A nanobody against a DUF7344 domain from Halobacteriales

The target is a DUF7344 domain-containing protein from Halobacteriales, possibly one domain of a larger chain. Its site includes a helical stretch bearing Y38, L41, D42 and R43, followed by E44 in a loop. Strand residues E103 and L104 lead through another loop, S105 to R108, into a helix carrying V109, L112, E113, Q116, R119 and R123.

Target sequence: MGTDRNGADGIPDVLVDTSIDESVFRALSERPRRYALYVLLDRESIETSELADILTGWLYAAGHGMAGLEEHERVRRDLHHVHLPMLVDAGLVECDEAYTVVELSALRVRVLELLQWSRAYERETSRDVRSTTDYRSGEV

Starting nanobody: QVQLQESGGGLVQAGGSLRLSCAASGNTRNIGYLGWYRQAPGKEREFVAAINSRGSTSYADSVKGRFTISRDNAKNTVYLQMNSLKPEDTAVYYCASITGDYWGQGTQVTVSS

In silico complex, binder last:
């Protein structure tokens, strides 16, 4: 799929254009969007409110283990106003008009591979964050 | 909580065929992308193929045209039909979620020349 050098055969096509492009990399530049995609790889379709709850749990799991109402509302607001629109623009998800349900698009192999590596990397980084729990003896 | 169990591995001559199965159990209602991965001795585990609950498929270049992934949602089972097998396809084959959060125990495939 679109790893062959774009234009190596001289013919960019819609498959290359939608598989790996700048909008996909922009979508992956922030943790909430990456986490949303990880959830959707398992769920394929999810209500936005439930997605926000899961993301809040994941985003605040390191070191604190708790998120209050303020954190939940921030995640919901950002998901609705920033993250879902960016994921839709990248062709990675589809949403209804009211953004009440998020559905994972059919992903190209290169995008699946990228997400797999990203998830594996973050799983190891999450372990590293847990190991820093020792520094908490000074606060919180 | 999802459990994955592979079966169908074995010994086969180059050019032959095998069909692997991956049975999913537990909380399977929303298992989306499931994939096959393989790991040869001394090598890193690599992606082979994936299929989502709606039948959309993706393949690694090394197996495209030779392997076919399919899914029977009524049986919660994913299949990998492997044709035109080569010695380099020798590996332990794992069924897994694409996130890597759920893995089967693996089934050995050995392709002799």
């Amino acid at each position: 799929m679109g790893t062959d050098r774009n234009g190596a055969d001289g013919i960019p096509d819609v498959l290359v254009d939608t598989s790996i492009d700048e909008s996909v990399f922009r979508a992956l530049s922030e943790r909430p969007r990456r986490y949303a995609l990880y959830v959707l790889l398992d769920r394929e379709s999810i209500e936005t409110s439930e997605l926000a709850d899961i993301l809040t749990g994941w985003l605040y799991a390191a070191g604190h283990g708790m998120a209050g109402l303020e954190e939940h509302e921030r995640v919901r607001r950002d998901l609705h106003h920033v993250h879902l629109p960016m994921l839709v623009d990248a062709g990675l998800v589809e949403c209804d008009e009211a953004y009440t349900v998020v559905e994972l698009s059919a992903l190209r192999v290169r995008v699946l591979e990228l997400l797999q590596w990203s998830r594996a990397y973050e799983r190891e980084t999450s372990r590293d964050v847990r190991s820093t729990t020792d520094y908490r003896s000074g606060e919180v | 909580q999802v459990q994955l169990q592979e079966s169908g591995g074995g010994l086969v001559q180059a050019g032959g065929s095998l069909r692997l199965s991956c049975a999913a159990s537990g909380n399977t209602r929303n298992i989306g992308y499931l994939g096959w991965y393989r790991q040869a001795p001394g090598k890193e585990r690599e992606f082979v193929a994936a299929i989502n609950s709606r039948g959309s498929t993706s393949y690694a270049d090394s197996v495209k045209g030779r392997f076919t992934i399919s899914r029977d949602n009524a049986k919660n089972t994913v299949y990998l039909q492997m044709n035109s097998l080569k010695p380099e396809d020798t590996a332990v084959y794992y069924c897994a979620s694409i996130t890597g959060d759920y893995w089967g125990q693996g089934t050995q495939v050995t392709v002799s020349s």

Residues are numbered sequentially along each chain, without an antibody numbering scheme. All structures and binding changes here come from computation, and none from laboratory measurement. Mutations are always in the binder, and each candidate is made from the baseline, the best design so far.

The first candidate is Y33R, in CDR1. Y33 packs against the target's L41, L104 and L112 and hydrogen bonds to the backbones of L41 and L107. The predicted verdict is severely detrimental. No reliable pose emerges, probably because a charged side chain suits this leucine-lined patch poorly.

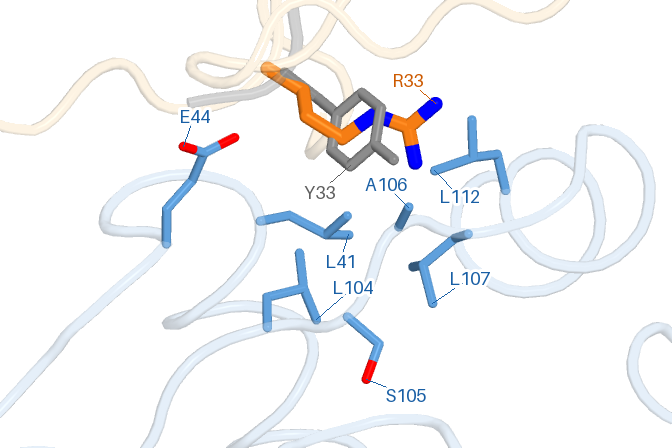
Y33R is overlaid on the baseline pose near target L41, L104, L107 and L112, with the old side chain gray, the new one orange and the target's residues blue. The close-ups each come from a single predicted structure, whose polar contacts are dashed; the text counts only contacts that most of the models share.

Next come S58W in CDR2 and T99R in CDR3. S58 rests against the target's V109, while T99 touches Y38 and L41 and bonds through its backbone to R123. Relative to the baseline, the pair is predicted to make a far poorer binder. The complex has no dependable geometry, and either large side chain could be causing crowding.

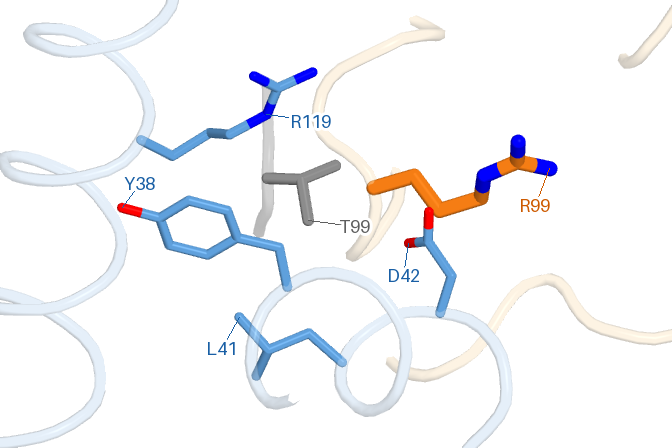
T99R is overlaid on the baseline pose beside target Y38, L41, D42 and R119.

R54N and I98L follow. In CDR2, R54 forms a salt bridge with the target's E103, and in CDR3, I98 packs against L41. The computed effect on binding is a large reduction, with no convincing pose. The lost charge pair or the altered branching could be responsible.

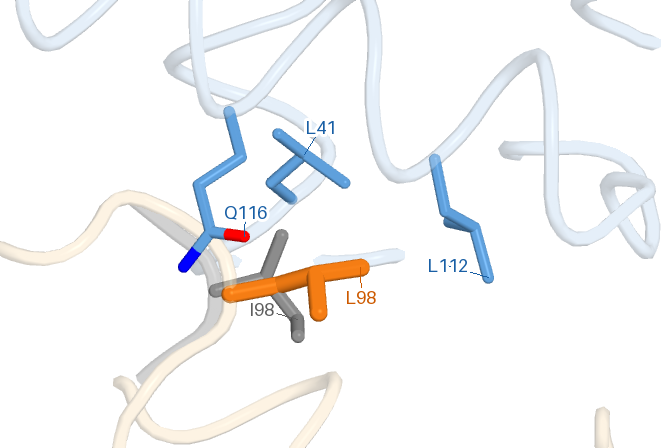
I98L is shown with target L41, L112 and Q116.

Another candidate combines S53E and S58T in CDR2. S53 hydrogen bonds to the target's E44 through both backbone and side chain, and S58 contacts V109. Think of the pair as a major downgrade to predicted binding. The binder's placement is unresolved. Repulsion between E53 and E44 is plausible, although T58 may contribute.

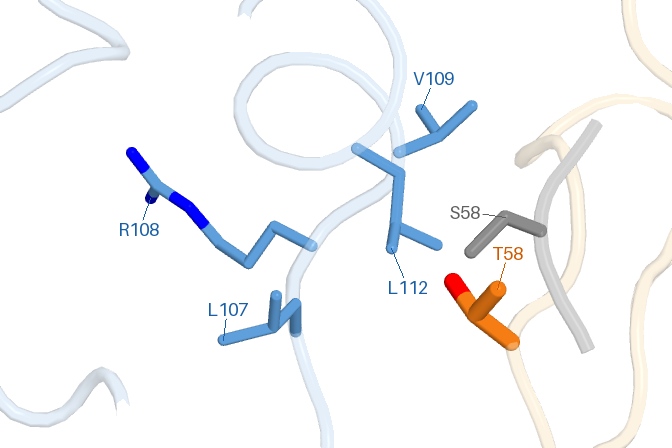
S58T is shown with target L107, R108, V109 and L112.

S58A comes with D101R. S58 lies against V109, and D101 in CDR3 forms salt bridges with the target's R119 and R123 while sitting near the like-charged D42. The expected effect on affinity is strongly detrimental, and no firm pose is found. Turning the acid into another arginine is the likelier cause, but it is not isolated.

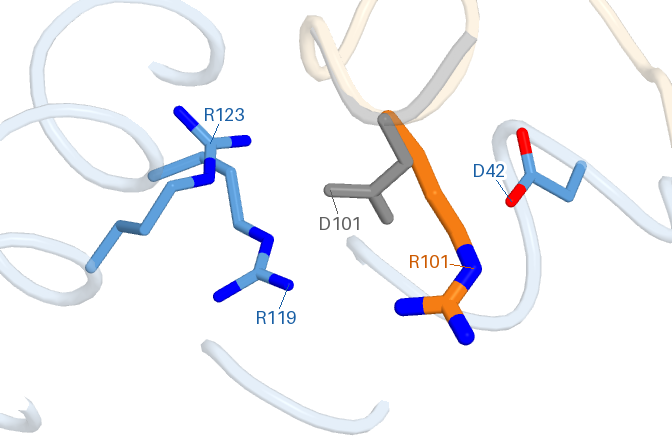
D101R is overlaid on the baseline pose near target D42, R119 and R123.

S58D alters the neighbour of the target's V109 on its own. Scored against the baseline, its modelled binding is worse. D58 packs against R108 and V109, forms a salt bridge with R108 and bonds to the V109 backbone. However, the pose shifts: G32 loses its backbone bond to the target's D42, and Y33 loses both its bond to L41 and its packing there. The local gain apparently costs more valuable contacts elsewhere.

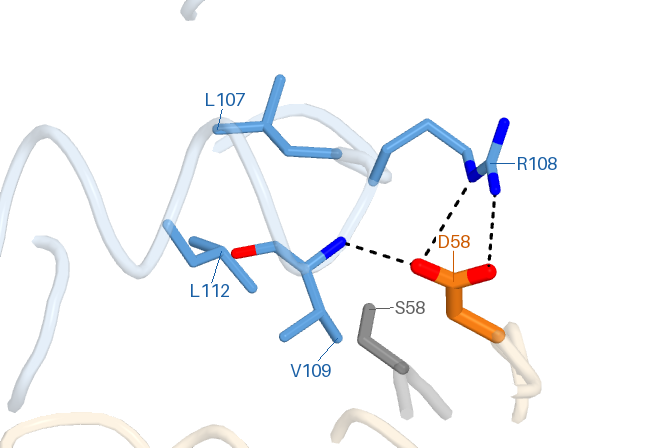
S58D is shown with target L107, R108, V109 and L112.

S97R changes a CDR3 serine that only grazes the target's D42. The computed verdict is heavily detrimental, with no credible pose. The contacts do not explain this, though arginine may be too large here despite the nearby acid.

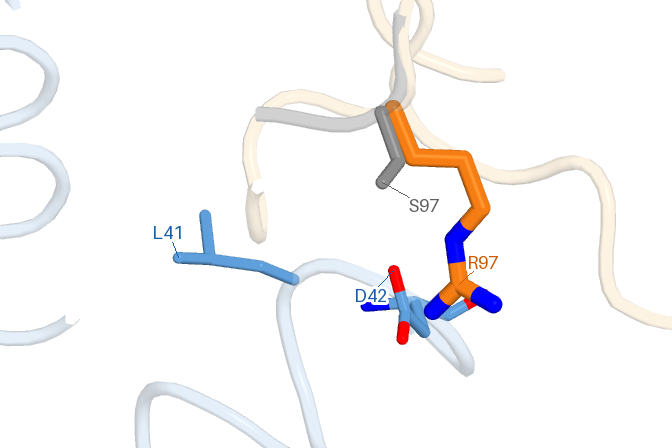
S97R is overlaid on the baseline pose beside target L41 and D42.

S53T modifies the serine that hydrogen bonds to the target's E44. Relative to the baseline, it makes a better binder in the prediction. T53 keeps the bonds and also packs against E44, suggesting that the added methyl group supplies contact while the hydroxyl continues its job. S53T enters the baseline.

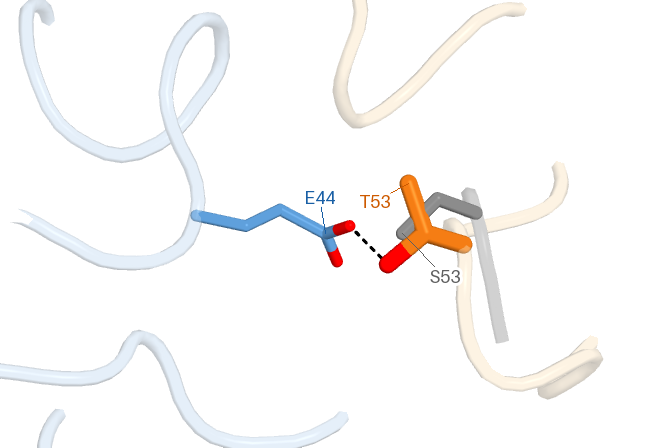
S53T is shown with target E44.

G32N, N52K and T99V arrive together. G32 in CDR1 bonds backbone to backbone with the target's D42, N52 in CDR2 leans on E44, and T99 meets Y38, L41 and R123. The effect on predicted binding is a steep reduction, and the pose is uncertain. A side chain at 32 might disturb the close backbone approach, but any of the mutations could be at fault.

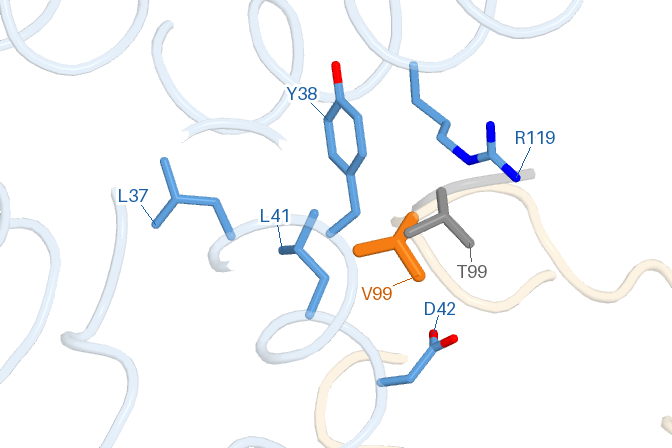
T99V is overlaid on the baseline pose near target Y38, L41 and D42.

R29F is paired with Y59W. R29 in CDR1 packs against the target's like-charged R43 and forms a salt bridge with E50, while Y59 in CDR2 brushes V109. Think of this as a downgrade to modelled binding. F29 finds no stable contact, and W59 remains marginal. R54 gains a salt bridge with the target's E44, which seemingly fails to compensate.

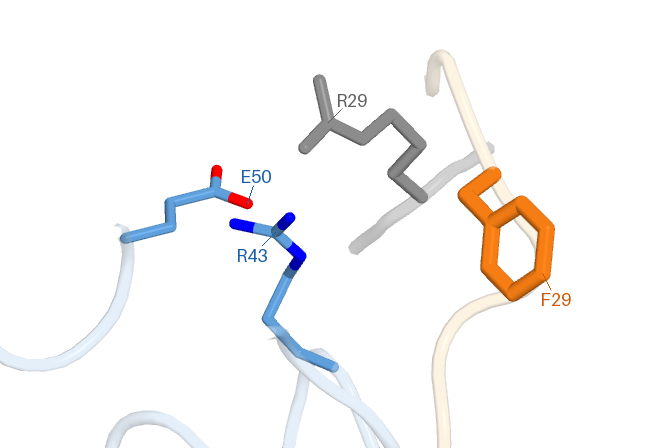
R29F is shown with target R43 and E50.

I31N and N52H come next. I31 in CDR1 scarcely reaches the target's D42, and N52 packs against E44. The expected effect on affinity is sharply detrimental. With no trustworthy pose, the cause remains open between a more polar CDR1 and a ring beside E44.

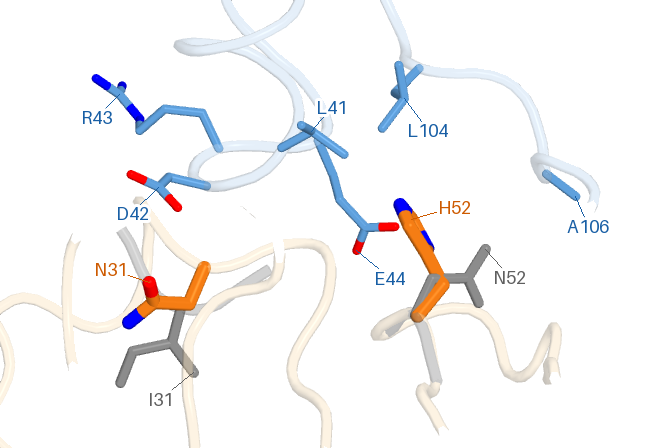
I31N and N52H are overlaid on the baseline pose near target L41, D42, R43 and E44.

R29Y and N30T change adjacent CDR1 residues. R29 contacts the target's R43 and E50, and N30 lightly touches D42 and R43. Scored against the baseline, the variant has better predicted binding. Y29 packs against D42 and R43, while T30 stays peripheral. Elsewhere, R54 gains a salt bridge to E44 and packing against E103, and I98 reaches L112. Tyrosine may suit this charged edge by offering a polar ring without repelling R43. Neither mutation is isolated, and both join the baseline.

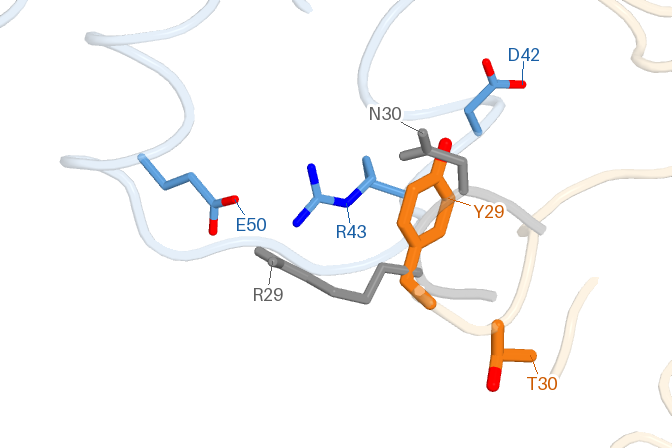
R29Y and N30T are shown with target D42, R43 and E50.

Y33F, N52Y and I98W form the next candidate. Y33 packs among the target's L41, L104, L107 and L112 and bonds to the L41 and L107 backbones. N52 touches E44, and I98 contacts L41 and L112, with a backbone bond to Q116. The predicted verdict is severely detrimental, with no settled pose. Removing the Y33 hydroxyl and adding bulk at the other positions are both possible causes.

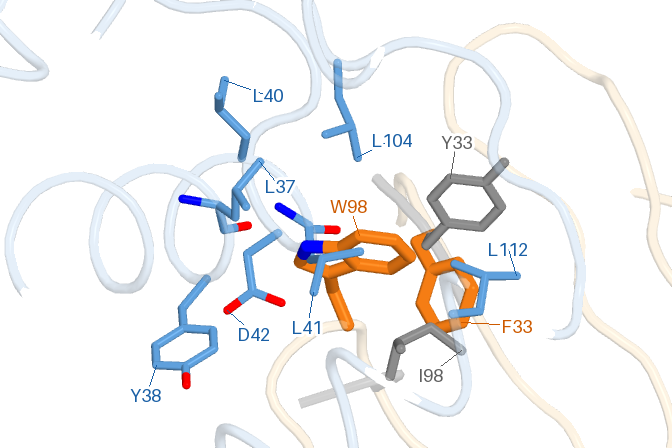
Y33F and I98W are overlaid on the baseline pose near target L41, L104 and L112.

Y33M with N52H again changes the tyrosine in the target's leucine patch and the asparagine beside E44. Relative to the baseline, the computed result is a much poorer binder, without a reliable pose. Methionine is hydrophobic but lacks both ring and hydroxyl, which may matter, although H52 clouds the comparison.

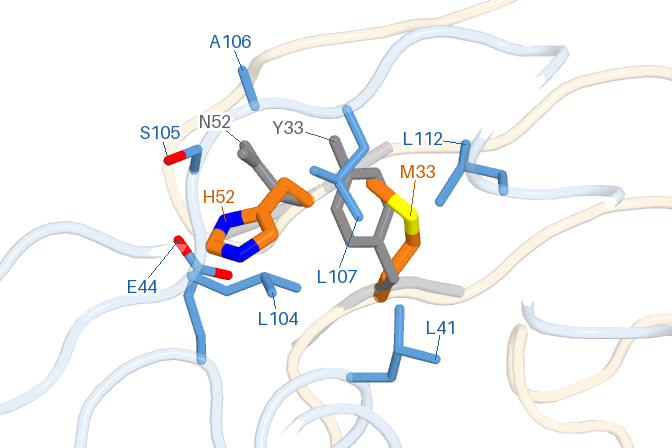
Y33M and N52H are overlaid on the baseline pose near target L41, E44, L104, L107 and L112.

S58G, D101R and Y102F are combined. S58 now bonds to the target's L107 backbone as well as touching V109, D101 pairs with R119 and R123, and Y102 in CDR3 skims D42. The modelled effect on binding is a large reduction, and no pose is dependable. Charge reversal at 101 is again a suspect, along with the lost serine hydroxyl.

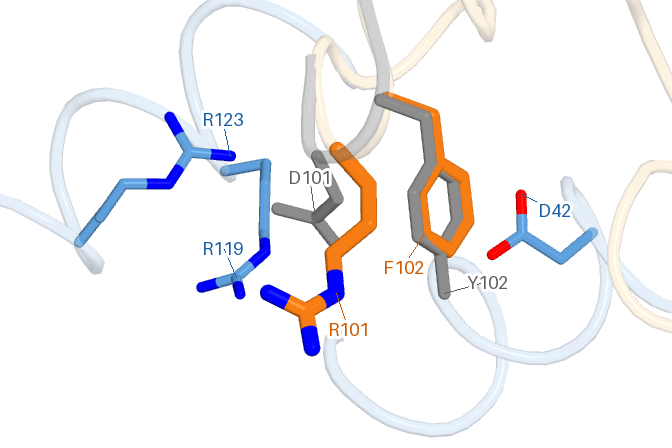
D101R and Y102F are overlaid on the baseline pose near target D42, R119 and R123.

I31L exchanges a residue at the fringe of the target's D42 for its isomer. Think of it as roughly neutral for predicted binding. L31 makes the same glancing contact, so the change of shape probably matters little. The baseline keeps I31.

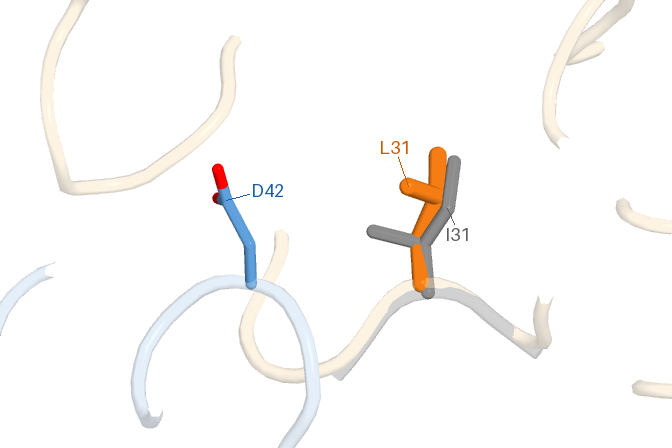
I31L is shown with target D42.

N52R, I98L and T99Q come together. N52 sits against the target's E44, I98 meets L41, L112 and Q116, and T99 meets Y38, L41 and R123. The expected effect on affinity is strongly detrimental, and the pose is unresolved. Longer or differently branched side chains may fit poorly, but their shares cannot be separated.

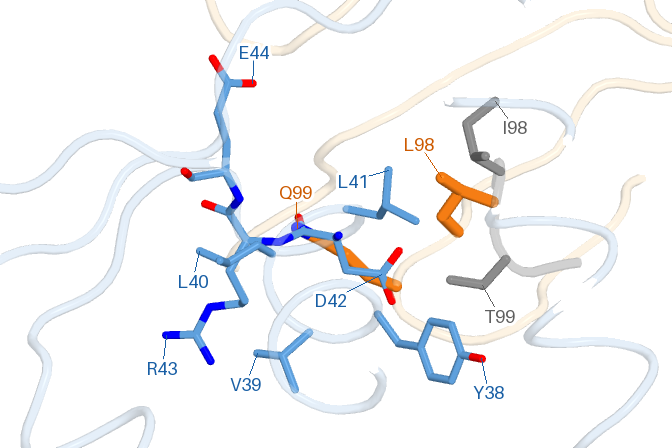
I98L and T99Q are overlaid on the baseline pose near target Y38, L41, D42 and E44.

I31L returns with I98V and T99S. I31 grazes the target's D42, while I98 and T99 both lie against L41, with the same additional partners as before. Scored against the baseline, the variant is predicted to bind better. L31 stays marginal, and V98 preserves the L41 and L112 packing and the Q116 bond. S99 gives up Y38 and R123, keeps L41 and gains a hydrogen bond to D42. Since I31L alone changes little, the smaller CDR3 pair probably supplies the benefit, perhaps by seating more easily. All three mutations are kept.

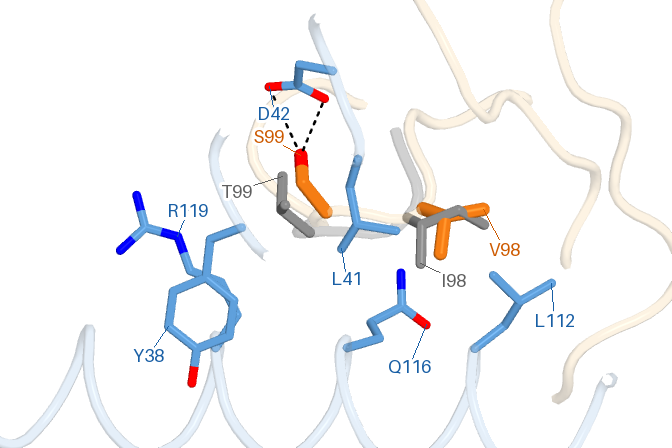
I98V and T99S are shown with target Y38, L41, D42, L112 and Q116.

This is the best design overall, carrying R29Y, N30T, I31L, S53T, I98V and T99S. It is predicted to bind far better than the start, with a confidently modelled interface.

Final nanobody: QVQLQESGGGLVQAGGSLRLSCAASGNTYTLGYLGWYRQAPGKEREFVAAINTRGSTSYADSVKGRFTISRDNAKNTVYLQMNSLKPEDTAVYYCASVSGDYWGQGTQVTVSS

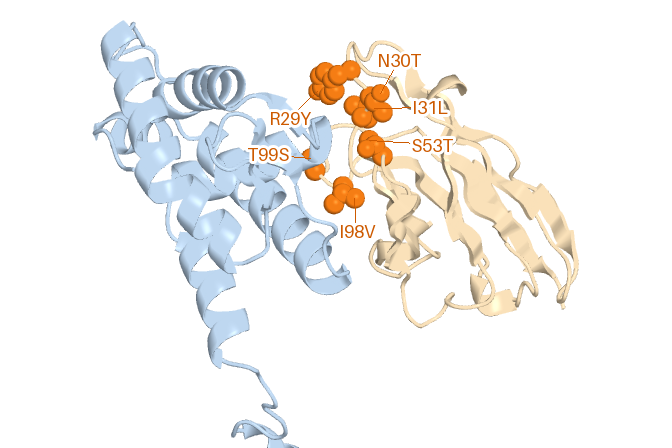
The final complex shows the target in pale blue and the binder in pale orange, with side chains that differ from the start as orange spheres.

The predictions favor a binder that keeps G32 and Y33 bonded to the target's D42 and L41 backbones, with the tyrosine ring among L41, L104 and L112. Beside these, they favor compact side chains: valine at 98 against L41 and L112, and serine at 99 bonding to D42. Framework residues Y37 and F47, never varied, cover the target's Q116, V109 and E113.

Around this core, the favored residues are tyrosine at 29 against the target's D42 and R43, asparagine at 52 and threonine at 53 against E44, and serine at 58 beside L107 and V109. The charges are complementary, with R54 facing E44 and E103, and D101 facing R119 and R123. The clearest changes to avoid are arginine at 33 or 97 and aspartate at 58. Evidence from combined mutations also argues, less directly, against bulk at 52, 98 or 99, an acid at 53 and a positive charge at 101.